# Minibinder variants against Pseudomonas immunity protein 50

The target was immunity protein 50 from Pseudomonas.

Target sequence: MKYWNDLDGSIFFNKLFSSSIEIGKIALFSIRIENDQHCIGMGFDIPEFPDNLPEKWKNKGYNMCRVGLTFDEIKDLKISNIPAHEVFTVNINKDSDYFTFEAVSDNASIKFNAKFISLKDPNVYINGPNDYYFK

Starting minibinder: QIEQFGPLDPEIFKQLVAWVARFIARGAKKFKGNAAMFRDLVRAVQNAKTPNEVLEAIDALIRDPSLSRRVREYLQEAFDDFRDAVRDFQ

Predicted complex (target, then binder):
Amino acid sequence: MKYWNDLDGSIFFNKLFSSSIEIGKIALFSIRIENDQHCIGMGFDIPEFPDNLPEKWKNKGYNMCRVGLTFDEIKDLKISNIPAHEVFTVNINKDSDYFTFEAVSDNASIKFNAKFISLKDPNVYINGPNDYYFK
Amino acid sequence: QIEQFGPLDPEIFKQLVAWVARFIARGAKKFKGNAAMFRDLVRAVQNAKTPNEVLEAIDALIRDPSLSRRVREYLQEAFDDFRDAVRDFQ
Repeated sequence: MKYWNDLDGSIFFNKLFSSSIEIGKIALFSIRIENDQHCIGMGFDIPEFPDNLPEKWKNKGYNMCRVGLTFDEIKDLKISNIPAHEVFTVNINKDSDYFTFEAVSDNASIKFNAKFISLKDPNVYINGPNDYYFK
Repeated sequence: QIEQFGPLDPEIFKQLVAWVARFIARGAKKFKGNAAMFRDLVRAVQNAKTPNEVLEAIDALIRDPSLSRRVREYLQEAFDDFRDAVRDFQ
């Protein structure tokens, strides 16, 4: 997978940007593991900001963009560290039957397989004092 | 109480319905004891004419007290995802 735009559920995300946005760096602020459902949810910021804002978001001073992902039918989850404030580099590879997800930083890694991925709830907001990690 | 939504671009509505229907259809395989219910719900959401009709169809099943917690949580996720996606276009 090369672009966030390639993920299932990216309908609104595709309207927010004039070009495709490469999967890359994220500032992860939430991971939820529902182990008895075999699913993972993630919330993170991306360094890109929409250049095709819907009217409701114009002239509000928004400067941050966040994205949610959900993963279903998870296997082989491995986590090494999850610091509260760290930028990960994400790679998503599609095999014939499943996706391999990797998020790696200097101090942490999150790796697993999932049969399904969905992008959900892209949103914008105004950064607080501790919200911008991309430099 | 289900939030009421205004109209969507017909093509956007079609895409959102297809998206939530794919999620719901996976439930038929994941929860074999409820497969007929999930297939019936897929048809109901595909036949819906408005966003609120989709949400109402899902909510009616969420309210069924005979459903297991996991089935109810799956339906709640479909409901929340569709509602949030519709809200994005309002």

All structures and changes in binding described here were computed, with none measured by experiment.

## Step 1: D88W

D88W, on binder helix 4, was predicted to destabilize the complex severely. D88 had rested against target F12 and made a backbone hydrogen bond to target K56, although it lay near the like charge of target D121. The tryptophan lost both contacts and lay instead against target L16, P54 and W57, perhaps because it was too large for the original site. The starting design remained the reference, the best design so far.

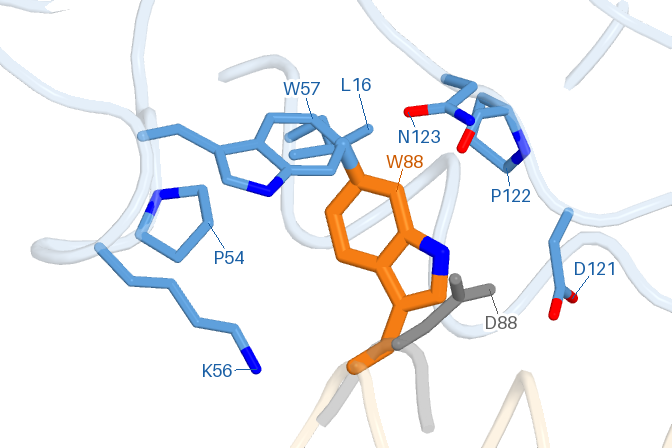
D88W, with the old side chain in gray, the new one in orange and target residues, including P54, K56 and W57, in blue. Each close-up shows one of several predicted models, with close polar atoms joined by dashes; only those that persist from model to model count as bonds in the text.

## Step 2: K30H/R70G/Q90E

K30H/R70G/Q90E gave a large predicted loss and was dropped. K30, on helix 1, had bonded to the target's Q37 backbone and paired with its D72. R70, on helix 4, had engaged target D36 and Q37, while loop residue Q90 only grazed target K56. The variant could not be placed reliably. Removing two positive charges from an acidic patch was a plausible cause, but no edit was isolated.

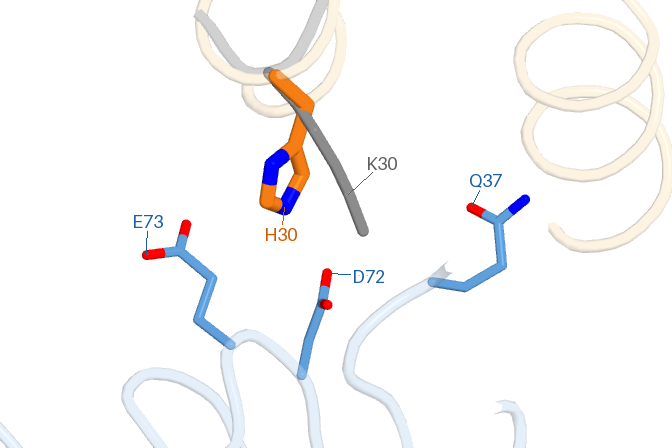
K30H near target Q37, D72 and E73, with the variant laid onto the earlier design's pose.

## Step 3: L16K

With L16K, on helix 1, the modelled interaction got much weaker. The leucine had made a nonpolar contact with target I11, and the lysine variant had no dependable binding arrangement. A charged group probably suited this hydrophobic neighbour poorly. L16 was retained.

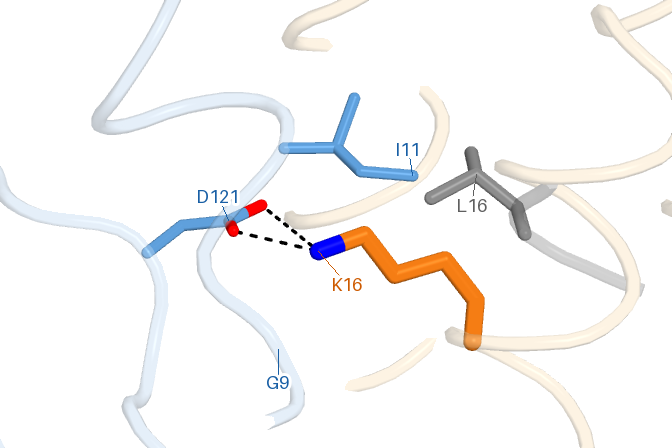
L16K beside target G9, I11 and D121.

## Step 4: D88N

D88N was predicted to stabilize the complex and was carried into the reference. Asparagine preserved the contact with target F12 and the backbone bond to target K56, and it formed a hydrogen bond to target D121. The gain probably came from relieving repulsion between two carboxylates with almost no change in shape.

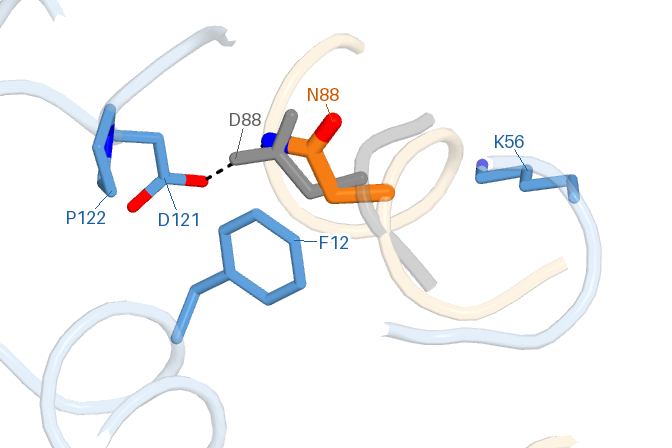
D88N among target F12, K56, D121 and P122.

## Step 5: D9E/E73R/E77R

The modelled interface improved with D9E/E73R/E77R, and all three edits entered the reference. Binder loop position 9 made no lasting contact before or after. On helix 4, E73 had lacked a steady partner, whereas R73 formed a salt bridge with target E34. Position 77 traded a bridge to target K120 for one to target D72 and lay against target C39.

Binder K30 and R70 lost their own salt bridges but gained hydrogen bonds. The added positive charge appeared to suit this acidic surface, although the contributions could not be separated.

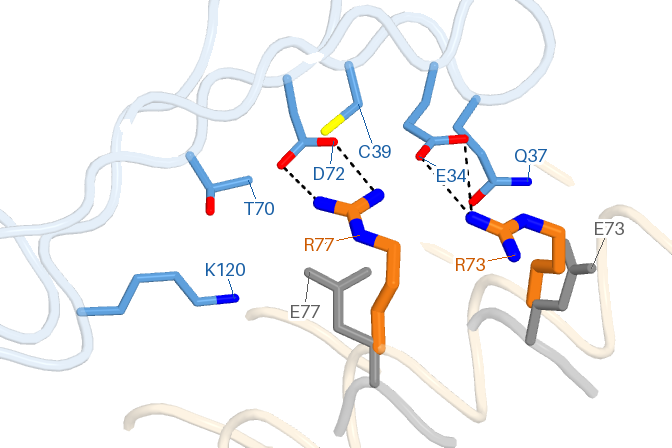
E77R and E73R with target E34, C39, D72 and K120.

## Step 6: N88L

N88L left predicted binding about the same, so the reference kept N88. Leucine maintained the contact with target F12 and the backbone bond to target K56, and also reached target P122. Since its side chain cannot form hydrogen bonds, this suggested that losing the charge had been the main benefit of D88N.

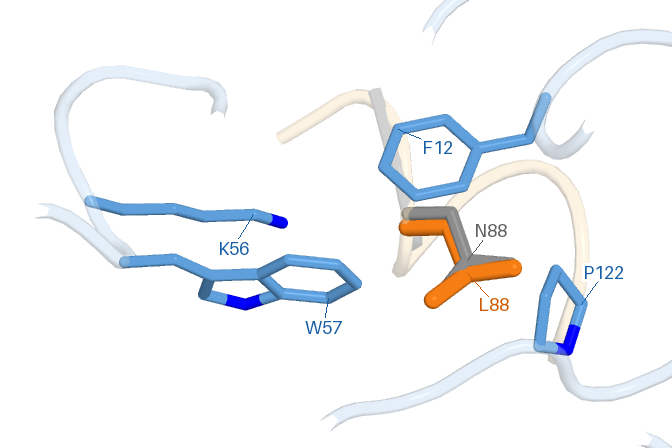
N88L beside target F12, K56, W57 and P122.

## Step 7: F23V

F23V, on helix 1, was expected to reduce affinity and was not kept. F23 had only brushed target D72, and valine made no persistent contact. Binder K30 also lost its hydrogen bond to target H38. The direct contacts explained little; the ring may have supported neighbouring side chains or the helix itself.

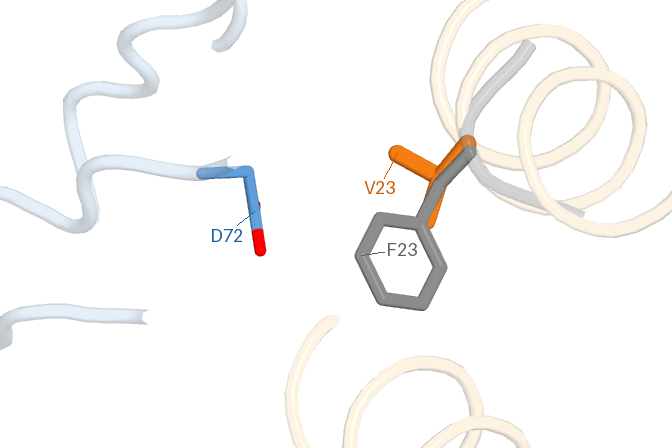
F23V near target D72.

## Step 8: L16K/R26I/R69F

The modelled interface deteriorated with L16K/R26I/R69F, leaving the reference unchanged. Position 16 exchanged its contact with target I11 for a salt bridge to target D121. On helix 1, I26 still met target F116 and also touched the target's D72 and E73. On helix 4, F69 lost the arginine's bridge to target D36.

The binder shifted, bringing its E9 and E11 to target K15, while its W19 left target G9 and S118 and its K30 lost the bond to target Q37. The new salt bridges apparently did not repay these losses.

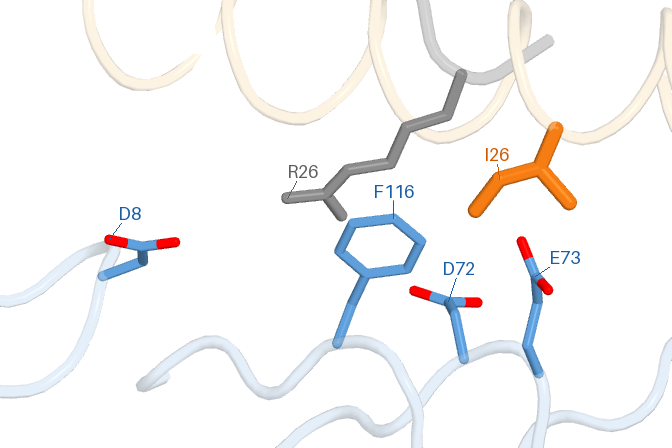
R26I with target D8, D72, E73 and F116.

## Step 9: L16R/R70Y/F89V

A large predicted loss followed L16R/R70Y/F89V, and the variant was set aside. R16, like the earlier lysine, left target I11 for target D121. Y70 stayed against target D36 but lost the hydrogen bond to its backbone. F89, on helix 4, had covered target I11, F12 and K15; valine reached only F12 of these, adding a backbone bond to target K56. Binder N88 also lost contact with F12. Poorer coverage of this hydrophobic patch was a likely contributor.

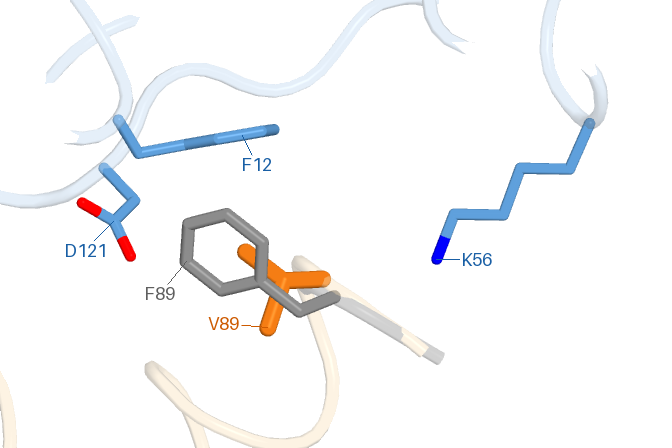
F89V near target F12, K56 and D121, with the old binder laid onto the new pose.

## Step 10: D81E

D81E, on helix 4, made the modelled interaction weaker, so D81 stayed. Both acids lay against target K120 and formed a salt bridge with it. Elsewhere, binder R77 gained contact with target Q37, but binder W19 left target G9 and binder R87 lost its backbone bond to target K56. The extra methylene may have preserved the bridge at the cost of the surrounding fit.

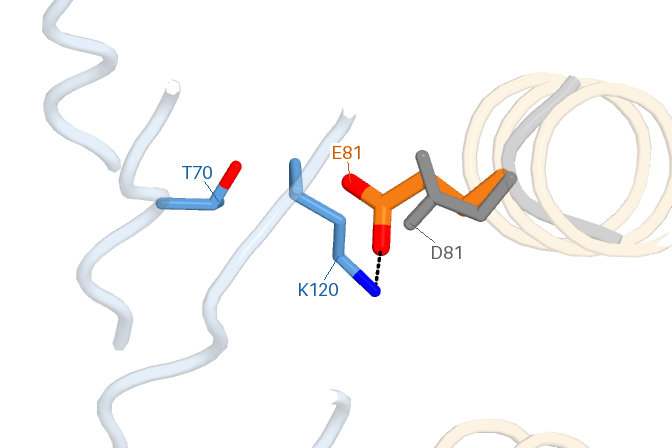
D81E beside target T70 and K120.

## Step 11: W19Y/R70Y/N88Q

W19Y/R70Y/N88Q produced no clear change in predicted affinity and was not adopted. On helix 1, Y19 still covered target D8 and G9, and touched target S118 without the tryptophan's hydrogen bond. Y70 again lost the bond to the target's D36 backbone. Q88 kept the asparagine's contacts and added hydrogen bonds to target D121 and the P122 backbone. Each edit may have been tolerated, or gains may have offset losses.

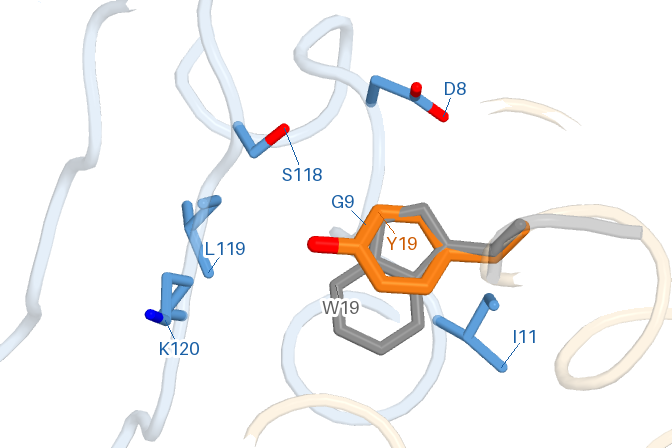
W19Y with target D8, G9, I11 and S118.

## Step 12: F23M/K30R/F89H

F23M/K30R/F89H was expected to reduce affinity sharply and was discarded. M23 lost the marginal contact with target D72. R30 kept the bond to the target's Q37 backbone but not the one to its H38. H89 touched target F12 alone, giving up I11 and K15. This echoed the F89V variant and suggested a need for a large hydrophobic side chain, though both variants carried other edits.

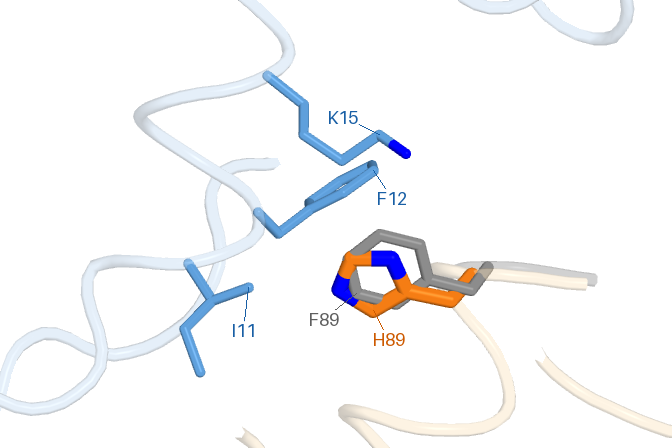
F89H beside target I11, F12 and K15.

## Step 13: A85Y

A85Y, on helix 4, brought a predicted gain and joined the reference. Alanine had made no sustained contact with the target. Tyrosine reached target G9 and K120, forming hydrogen bonds to K120 and the backbone of target L119. Binder W19 moved its packing from G9 to target S118, and binder R77 gained contacts with target Q37. The ring appeared to fill unused space while bringing its hydroxyl to polar partners.

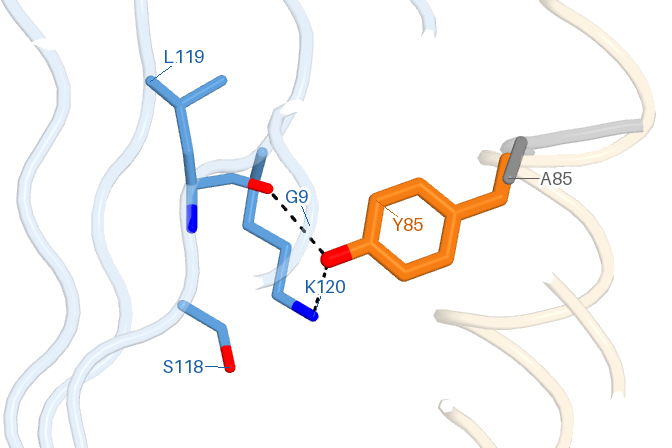
A85Y among target G9, S118, L119 and K120.

## Step 14: Q90W

With Q90W, the modelled interaction was essentially unchanged, and Q90 was retained. Both side chains only skimmed target K56 from the binder's terminal loop, although binder L16 regained contact with target I11. Added bulk seemed to offer little with so little surface in reach.

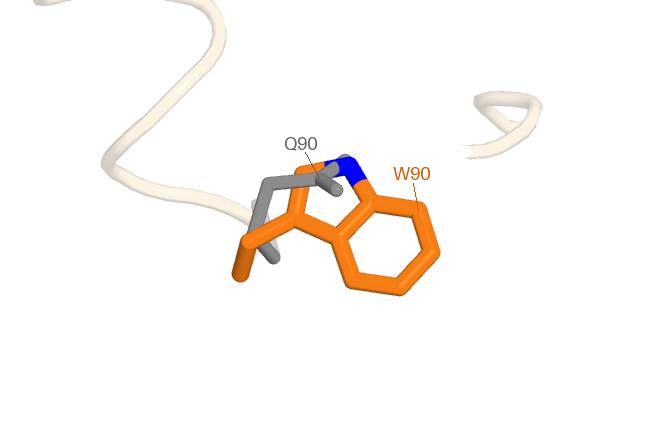
Q90W, with no target residue close enough to be drawn.

## Step 15: R26A/R70H/R77K

The modelled interface deteriorated greatly with R26A/R70H/R77K, so the reference stood. A26 still touched target F116 but lost the arginine's salt bridge to target D72. H70 lost the bond to the target's D36 backbone. K77 kept its bridge to D72 but gave up target Q37 and C39, and binder K30 and Y85 also lost hydrogen bonds. New salt bridges elsewhere did not compensate, suggesting that the arginines' reach and hydrogen bonding mattered alongside their charge.

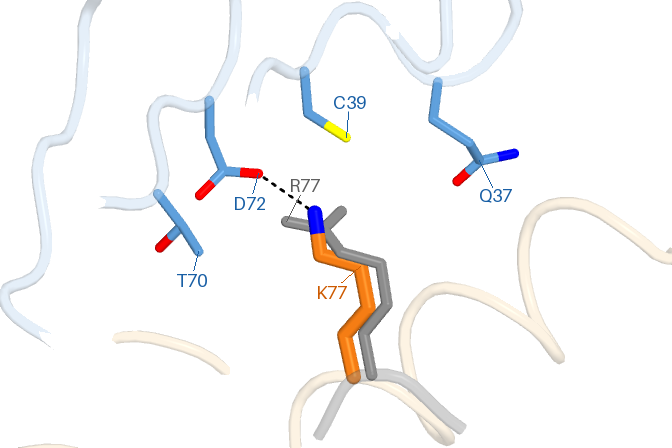
R77K with target Q37, C39, T70 and D72.

## Step 16: F23R/R70K/Y74E

F23R/R70K/Y74E was predicted to destabilize the complex strongly and was not carried forward. R23 found no steady partner, and K70 stayed against target D36 without bonding to its backbone. Position 74, on helix 4, barely reached target Q37 in either form. Binder K30 and R77 lost hydrogen bonds to target H38 and Q37, respectively. These changes only partly explained so large a loss; replacing two aromatic residues with charged ones may have disturbed the binder's own packing.

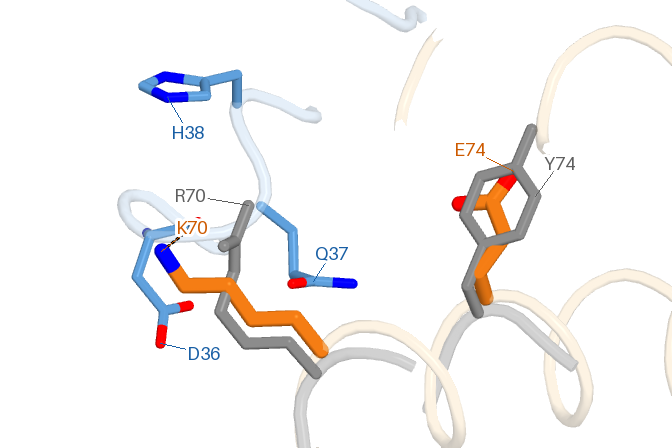
R70K and Y74E near target D36, Q37 and H38.

## The best design and what the predictions favored

The best design carried D9E/E73R/E77R/A85Y/D88N. It had a confidently modelled interface and was predicted to bind far more strongly than the start.

Final sequence: QIEQFGPLEPEIFKQLVAWVARFIARGAKKFKGNAAMFRDLVRAVQNAKTPNEVLEAIDALIRDPSLSRRVRRYLQRAFDDFRDYVRNFQ

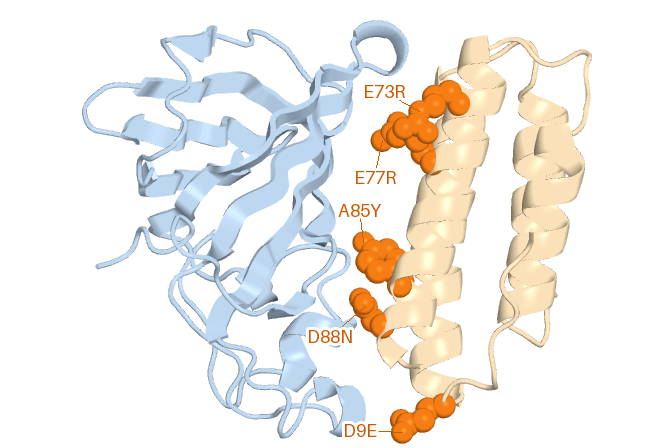
The whole final complex, with the target in pale blue, the binder in pale orange and side chains that differ from the start as orange spheres.

Binder helices 1 and 4 carried the interface. The predictions favored long, positive side chains facing the target's acidic and polar surface: binder R22 at target D8, R26 and R77 at D72, R73 at E34, and K30 and R70 along D36 to H38. Opposite target K120, they preferred aspartate to glutamate at binder position 81.

They also favored tyrosine at binder position 85, with an aromatic residue at 19, over target G9 and S118 to K120. Phenylalanine at 89 covered target I11, F12 and K15 best. Position 88 suited a neutral, medium-sized side chain such as asparagine or leucine.

Single edits argued against aspartate or tryptophan at binder position 88, lysine at 16 and valine at 23. Combined edits argued, less directly, against shrinking F89, replacing several interface arginines at once, or putting charges in place of F23 and Y74, even though those rings hardly met the target.